Target, a DUF1905 domain-containing protein from Alphaproteobacteria: MHRHQNQEFKDTPHHGAYSNKISRTGAKMDTLEYEFEGEVWLWSGKKTDWWFITMPQDMSDHAQYFTKHAQRGFKSLKVNARIGSSEWQTSIFPSKARKSYLLPVKKAIRDAEGVEVGKTKKVKVTVLGL

Starting antibody Fv: VH: EVQLVQSGAEVKKPGSSVKVSCKASGGTLDAPVISWVRQAPGQGLEWMGGILLMFDTTNYAQKFQGRVTITADESTSTAYMELSSLRSEDTAVYYCARYDFFDLGLLDSWGQGTLVTVSS VL: NFMLTQPHSVSESPGKTVTISCTRSSGSIGSGYVYWYQQRPGSAPTTVIYRNNERFSGVPDRFSGSIDSSSNSASLTISGLKTEDEADYYCQSVTSSGSDPVFGGGTKLTVL

Backbone model:
């Protein structure tokens, strides 16, 4: 197995190929933090709709790599999420179809921060319980 | 408003298996997390495992790892729990319960329970 | 990898206040949310309190939940006790990973 080093990423505009920021893992940053802009989308069931924001694939891969030894149960990650002025604890869930973690956004946050399908929101995710 | 309706009571012999069903009333198992909890006569609640349908993942309590299989069939809106190598101490009421998707610690809707009796 | 310990039974008279404790054996009680369920004989559990102290829909305001870090415990308090409150009560939390429910042993509440 080859040793893996963290990579630095540069912020870019949303419509560009690279628009996300990843915090480096290390002594000063013994946390996994990710900031990104993501489009809000709707998963519609027969009786229930779910609002999600997709974590960029490169950040999702990074999070999965650095948490794979701690992953258990549903393979979800417990996180602190922030959108605008709202912070809350939730989980992000791995999606095979989207090759990324998905952040569900509950109604209280949607109402407070104007989270609507098709809009882009700036999100900060901090992985907890490492 | 989801109601969970479970299959009827079963009497089983030691060494056999039981498969209990849990159907979401009036719809689908929309992105739900279904958990299975059992309760032996006169005893407390014991979590067995669960399935997160949208992300196709299962999570089993260590005590039941290797004996329990939890599955779901989205076309019939039904989750299943199968327990193998039954023993008399597996006699219990088996409940399915729905996790709150935004609070994975909360079991916010429970089926009516299925009595499984294991006797020779 | 922790246990939640509840008294096996408690009893109290109608109109009085009862408190049911739920003590965590290892790790902080505050490291995860605590939930409370009511179960009447022959029935499935129903939710009373979630997220430590929030009442579930339809639950009377005489039910309240609390956390005490110093005793590493949670409590369910029922004021103005009614005979209809007679039931088994379970506390529940989750493992540090956040996905595995852990139940307390349950408390039988008798209203005399």
């Amino acid at each position: 197995m080859h040793r893996h080093q963290n990579q630095e990423f540069k912020d870019t505009p949303h419509h560009g190929a690279y628009s996300n920021k990843i915090s480096r893992t290390g002594a000063k940053m013994d946390t996994l933090e990710y900031e990104f802009e993501g489009e809000v989308w709707l998963w519609s069931g027969k009786k229930t709709d779910w609002w999600f924001i997709t974590m960029p694939q490169d950040m999702s891969d990074h999070a999965q790599y650095f948490t794979k030894h701690a992953q258990r149960g549903f393979k979800s990650l417990k996180v602190n999420a922030r959108i605008g002025s709202s912070e809350w604890q939730t989980s992000i869930f791995p999606s095979k179809a989207r090759k990324s973690y998905l952040l569900p956004v509950k109604k209280a946050i949607r109402d407070a921060e104007g989270v609507e399908v098709g809009k882009t929101k700036k999100v900060k995710v901090t992985v907890l319980g490492l | 408003e989801v109601q969970l309706v479970q299959s009827g009571a079963e009497v089983k012999k030691p060494g056999s298996s039981v498969k209990v069903s849990c159907k979401a009333s009036g719809g689908t198992l929309d992105a739900p997390v279904i958990s299975w909890v059992r309760q032996a006569p006169g005893q407390g609640l014991e979590w067995m495992g669960g399935i997160l349908l949208m992300f196709d993942t299962t999570n089993y309590a260590q005590k039941f790892q290797g004996r329990v299989t939890i599955t779901a069939d989205e076309s019939t809106s039904t989750a299943y729990m199968e327990l193998s190598s039954l023993r008399s101490e597996d006699t219990a009421v088996y409940y399915c319960a729905r996790y709150d998707f935004f609070d994975l610690g909360l079991l916010d809707s429970w089926g009516q329970g299925t009595l499984v009796t294991v006797s020779s | 990898n922790f246990m939640l310990t509840q008294p096996h039974s408690v009893s109290e008279s109608p109109g009085k206040t009862v408190t049911i404790s739920c003590t965590r054996s290892s790790g902080s009680i505050g490291s995860g949310y605590v939930y409370w369920y009511q179960q009447r004989p022959g029935s499935a559990p129903t939710t009373v309190i979630y997220r430590n102290n929030e009442r579930f829909s339809g639950v009377p305001d005489r039910f309240s939940g609390s956390i005490d870090s110093s005793s590493n415990s949670a409590s369910l308090t029922i004021s103005g006790l009614k005979t209809e409150d007679e039931a088994d009560y379970y506390c529940q939390s989750v493992t540090s990973s956040g996905s595995d429910p852990v139940f307390g042993g349950g408390t039988k509440l008798t209203v005399l």

The site combines strands bearing Trp43, Trp50, Phe52, Lys78, Ser91 and Phe93 with loops bearing Lys46, Phe74 and Ser76. Binder residues are marked VH or VL and numbered sequentially along each chain; unmarked residues are the target's. All structures and binding outcomes here are computed, not measured. Each variant is made from, and compared with, the template: the best design so far.

## Variant 1

Problem: What follows from VH Ala31 to Phe, VL Gly32 to Ser, VL Ser96 to Thr and VL Ser99 to Glu?

Solution: Predicted affinity increases, and this becomes the template. In CDR-L3, VL Glu99 trades serine's contact with Phe74 for hydrogen bonds to Ser76 and Ser91 and a salt bridge to Lys78. The larger VH Phe31 reaches Trp43 as well as Trp50. Either could explain the gain. VL Thr96 meets Gly129, while VL Ser32 makes no lasting contact.

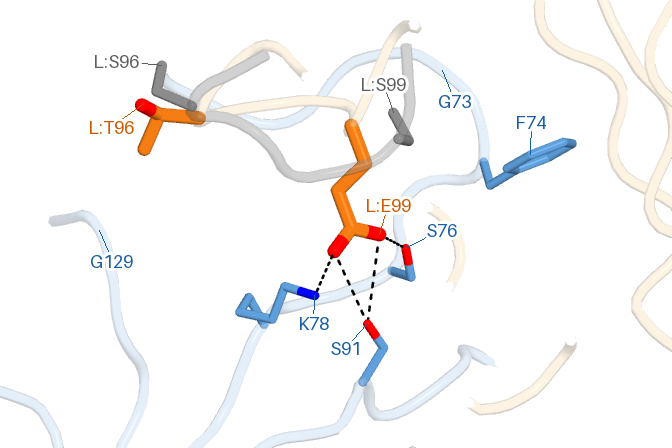
VL Ser99 to Glu and VL Ser96 to Thr near Ser76, Lys78, Ser91 and Gly129, with old side chains gray, new ones orange and target residues blue. Dashes in these pictures mark polar contacts in a single prediction; the discussion ignores those that don't recur across predictions.

## Variant 2

Problem: How do VH Leu104 to Phe, VL Ser97 to Gln and VL Glu99 to Thr fare?

Solution: The variant is expected to be a weaker binder. Short, neutral VL Thr99 loses glutamate's hydrogen bonds and salt bridge, and VL Gln97 loses a hydrogen bond to the Ala70 backbone. VH Phe104 touches Ser91 instead of Phe93.

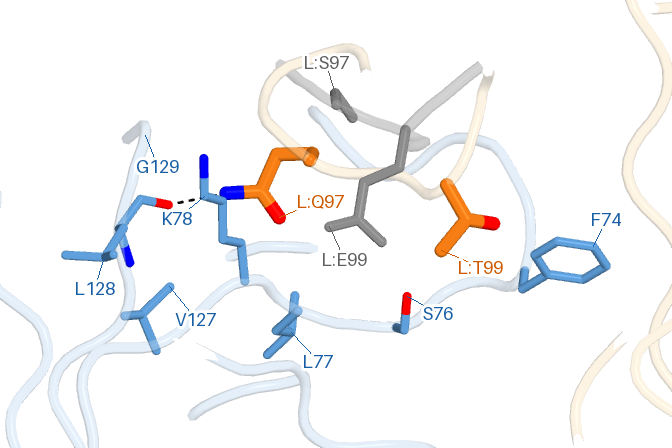
VL Ser97 to Gln and VL Glu99 to Thr near Phe74, Ser76 and Lys78.

## Variant 3

Problem: What about VH Asp30 to Ser, VH Phe102 to Trp and VL Glu99 to Asp?

Solution: Predicted affinity decreases. VL Asp99 keeps the Lys78 salt bridge but loses the hydrogen bonds, suggesting that reach matters alongside charge. VH Ser30 gives up hydrogen bonds to the backbone from Lys46 through Thr48, while VH Trp102 adds contact with Val105.

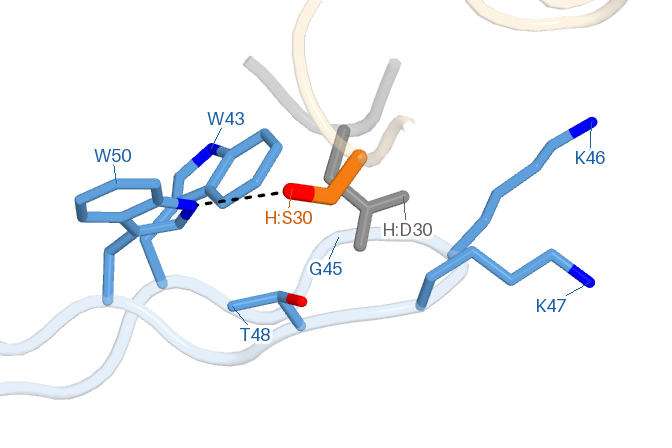
VH Asp30 to Ser beside Lys46, Lys47 and Thr48.

## Variant 4

Problem: What comes of VH Phe101 to Tyr, VH Phe102 to Ile, VL Thr95 to Gln and VL Glu99 to Tyr?

Solution: Predicted affinity decreases sharply, with no reliable structure to explain why. In the template, both CDR-H3 phenylalanines lie against Trp50 and Pro104. Disturbing them, or removing the VL Glu99 charge, may be responsible.

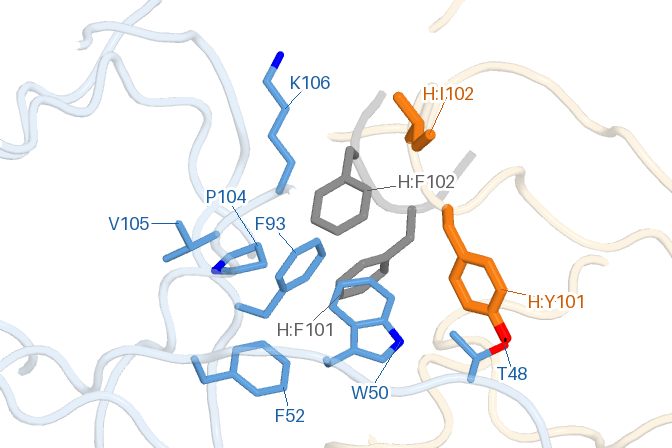
VH Phe101 to Tyr and VH Phe102 to Ile near Trp50, Phe93 and Pro104.

## Variant 5

Problem: How do VH Gly27 to Ala, VH Thr28 to Leu, VH Phe55 to Tyr and VH Phe102 to Trp combine?

Solution: A much weaker binder is expected, and its placement is uncertain. VH Phe55 in CDR-H2 sits against Phe52, Phe93 and Leu102, a nonpolar patch that may tolerate a hydroxyl poorly.

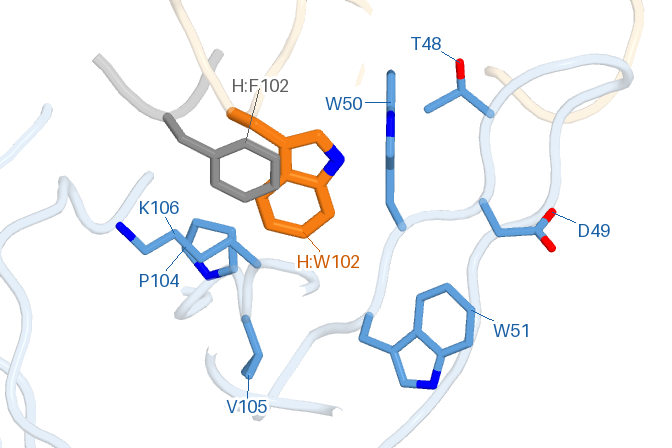
VH Phe102 to Trp near Trp50, Pro104 and Lys106.

## Variant 6

Problem: What follows from VH Asp30 to Gly, VH Thr57 to Leu and VH Phe101 to Tyr?

Solution: Predicted affinity increases greatly, making this the template. The binder shifts: VH Tyr101 leaves Trp50, Phe52 and Pro104, lies against Phe74 and Phe93, and hydrogen-bonds to Ser76 and Ser91. The more hydrophobic VH Leu57 touches Pro94 as well as Phe74. VH Gly30 drops aspartate's hydrogen bonds, perhaps freeing the binder to move, and VH Phe31 exchanges Trp43 for Phe93 and Pro104. Variant 4 also carries VH Tyr101, so the combination seems to matter.

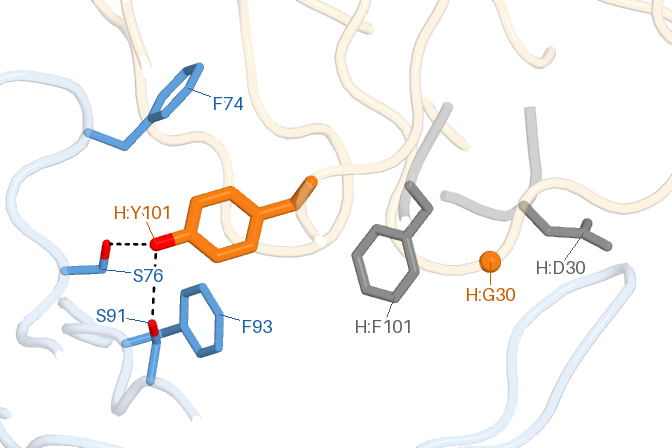
VH Phe101 to Tyr and VH Asp30 to Gly with Phe74, Ser76, Ser91 and Phe93, the old binder overlaid on the new pose.

## Variant 7

Problem: What about VH Leu57 to Ala, VH Phe102 to Trp, VH Asp103 to Pro and VL Asp100 to Arg?

Solution: This is expected to be a far weaker binder, with no dependable model of the complex. Alanine probably cannot span Phe74 and Pro94 as leucine does, and proline may distort CDR-H3.

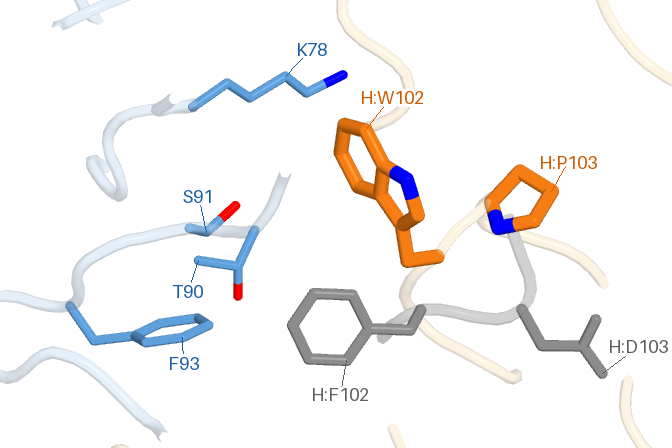
VH Phe102 to Trp and VH Asp103 to Pro near Thr90 and Phe93, overlaid on the template's pose.

## Variant 8

Problem: How do VH Val33 to Ala, VH Phe55 to Val, VH Leu57 to Ile and VL Ser97 to Asp fare?

Solution: Predicted affinity decreases steeply, and the binder repositions. VH Ala33 loses Phe74, VH Ile57 loses Pro94, and VH Val55 leaves Phe52 and Leu102, only grazing Phe93. Thinner hydrophobic packing is the likely cause. VL Asp97 retains contact with Arg72.

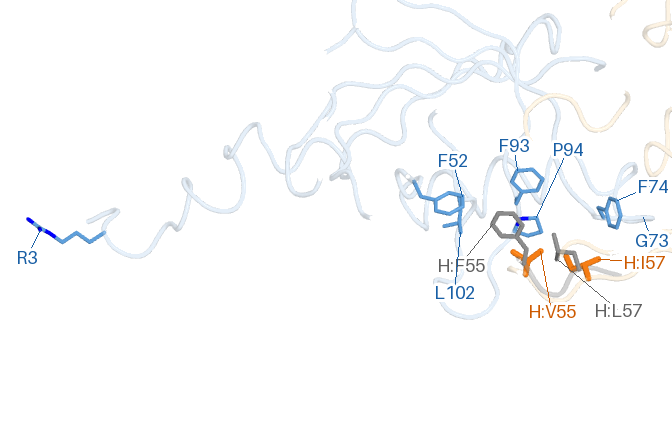
VH Phe55 to Val and VH Leu57 to Ile near Phe52, Phe74, Phe93 and Pro94.

## Variant 9

Problem: What comes of VH Gly30 to Ser, VH Leu57 to Thr, VL Glu54 to Lys and VL Glu99 to Thr?

Solution: Much weaker binding is predicted, without a clear pose. The template's VL Glu99 hydrogen-bonds to Ser76 and the Phe74 backbone, which threonine may be too short to reach.

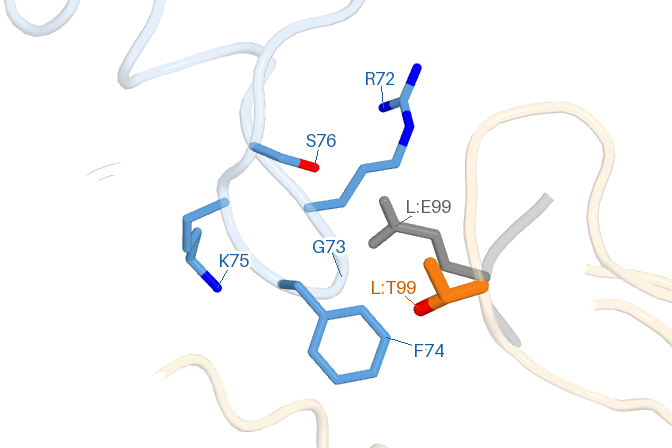
VL Glu99 to Thr near Phe74 and Ser76, overlaid on the template's pose.

## Variant 10

Problem: How do VH Leu29 to Ser, VH Met54 to Ile and VH Phe102 to Trp combine?

Solution: Predicted affinity decreases greatly. VH Ile54 keeps methionine's aromatic partners, but VH Trp102 leaves Thr90 and Phe93 for Trp50 and Pro104 through Lys106. The binder shifts and VH Tyr101 loses its hydrogen bonds, possibly because the larger ring favors another orientation.

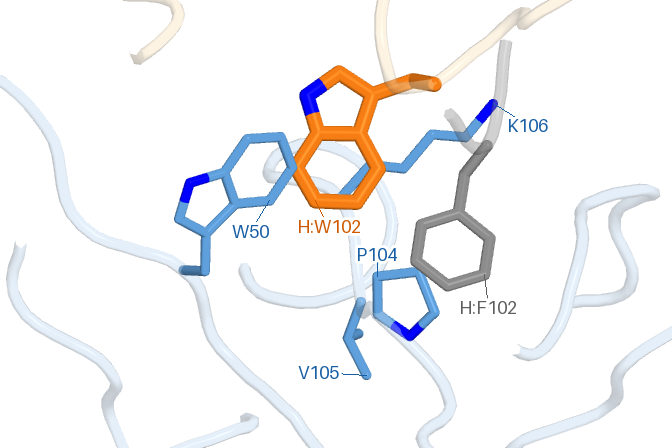
VH Phe102 to Trp near Trp50, Pro104 and Lys106, the old binder overlaid on the new pose.

## Variant 11

Problem: What follows from VH Gly30 to Asn, VH Asp56 to Asn and VH Leu57 to Trp?

Solution: The variant is expected to be a much weaker binder. It cannot be placed reliably, but tryptophan may be too bulky for leucine's spot against Phe74 and Pro94.

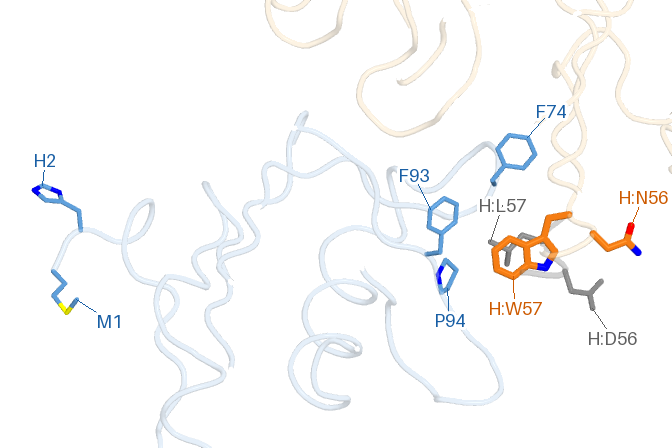
VH Leu57 to Trp and VH Asp56 to Asn near Phe74, Phe93 and Pro94.

## Variant 12

Problem: What about VH Asn59 to Thr, VL Glu99 to Trp and VL Asp100 to Tyr?

Solution: Predicted affinity decreases sharply, leaving the geometry uncertain. VH Asn59 and VL Glu99 both touch the Phe74 loop in the template, and tryptophan cannot accept hydrogen bonds as glutamate does.

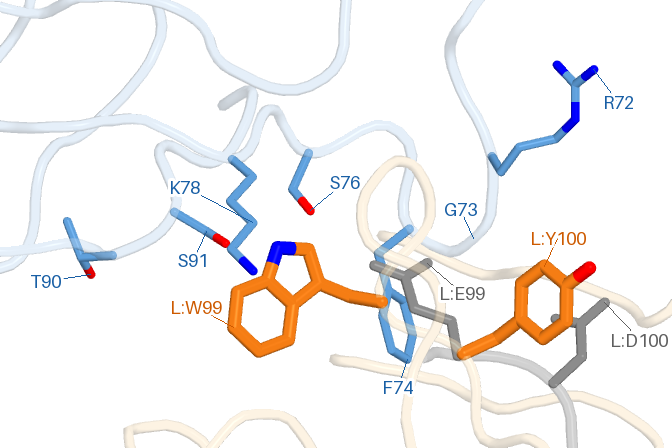
VL Glu99 to Trp and VL Asp100 to Tyr near Arg72, Phe74 and Ser76.

## Variant 13

Problem: How do VH Leu52 to Lys, VH Asn59 to Asp, VH Tyr99 to Ala and VH Phe102 to Ser fare?

Solution: A far weaker binder is expected, and no trustworthy pose emerges. Lysine would put a charge against Phe74 and Phe93, while serine removes a ring from Thr90 and Phe93; both plausibly hurt.

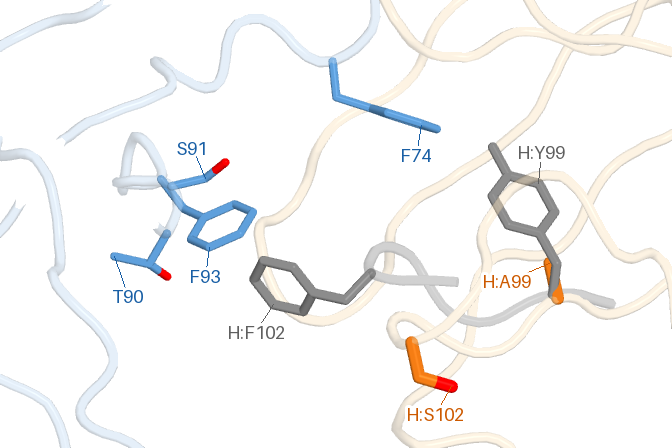
VH Phe102 to Ser and VH Tyr99 to Ala near Phe74, Thr90 and Phe93, overlaid on the template's pose.

## Variant 14

Problem: What comes of VH Phe31 to Ala, VH Leu57 to Thr and VL Glu99 to Val?

Solution: Predicted affinity decreases greatly. The new contacts are unresolved, but alanine removes the ring touching Trp50, Phe93 and Pro104, and valine's side chain cannot hydrogen-bond.

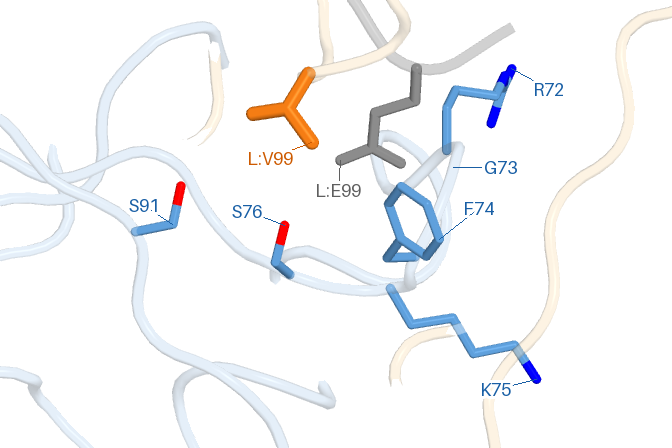
VL Glu99 to Val near Phe74, Ser76 and Ser91.

## The resulting design

Variant 6 is best overall and is expected to be a much stronger binder than the start: VH: EVQLVQSGAEVKKPGSSVKVSCKASGGTLGFPVISWVRQAPGQGLEWMGGILLMFDLTNYAQKFQGRVTITADESTSTAYMELSSLRSEDTAVYYCARYDYFDLGLLDSWGQGTLVTVSS VL: NFMLTQPHSVSESPGKTVTISCTRSSGSIGSSYVYWYQQRPGSAPTTVIYRNNERFSGVPDRFSGSIDSSSNSASLTISGLKTEDEADYYCQSVTTSGEDPVFGGGTKLTVL

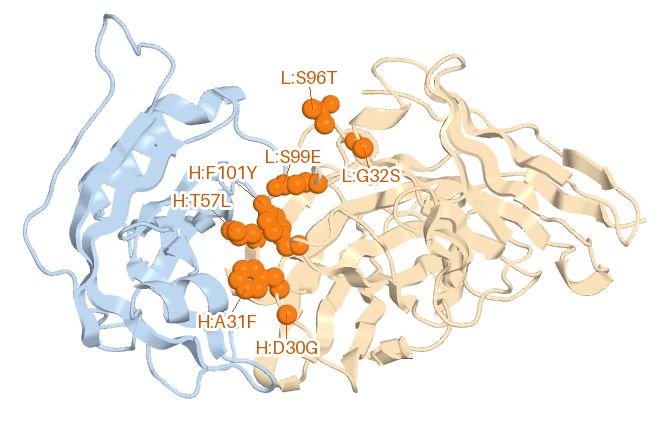
The final complex, with the target pale blue, the binder pale orange and side chains that differ from the start as orange spheres.

The predictions favor hydrophobic cover for the target's aromatic surface: VH Phe31 and VH Met54 on Trp50, VH Phe55 and VH Phe102 on Phe93, and VH Val33, VH Leu52 and VH Leu57 around Phe74. Beside it, they favor long hydrogen-bonding side chains, with VH Tyr101 reaching Ser76 and Ser91, and VL Glu99 reaching Ser76 and the Phe74 backbone. Small VH Gly30 accompanies this arrangement.

They disfavor shrinking or charging the hydrophobic contacts, replacing VL Glu99 or VH Leu57, and enlarging VH Phe102 to Trp. Every variant combines mutations, so each single-position preference remains an inference.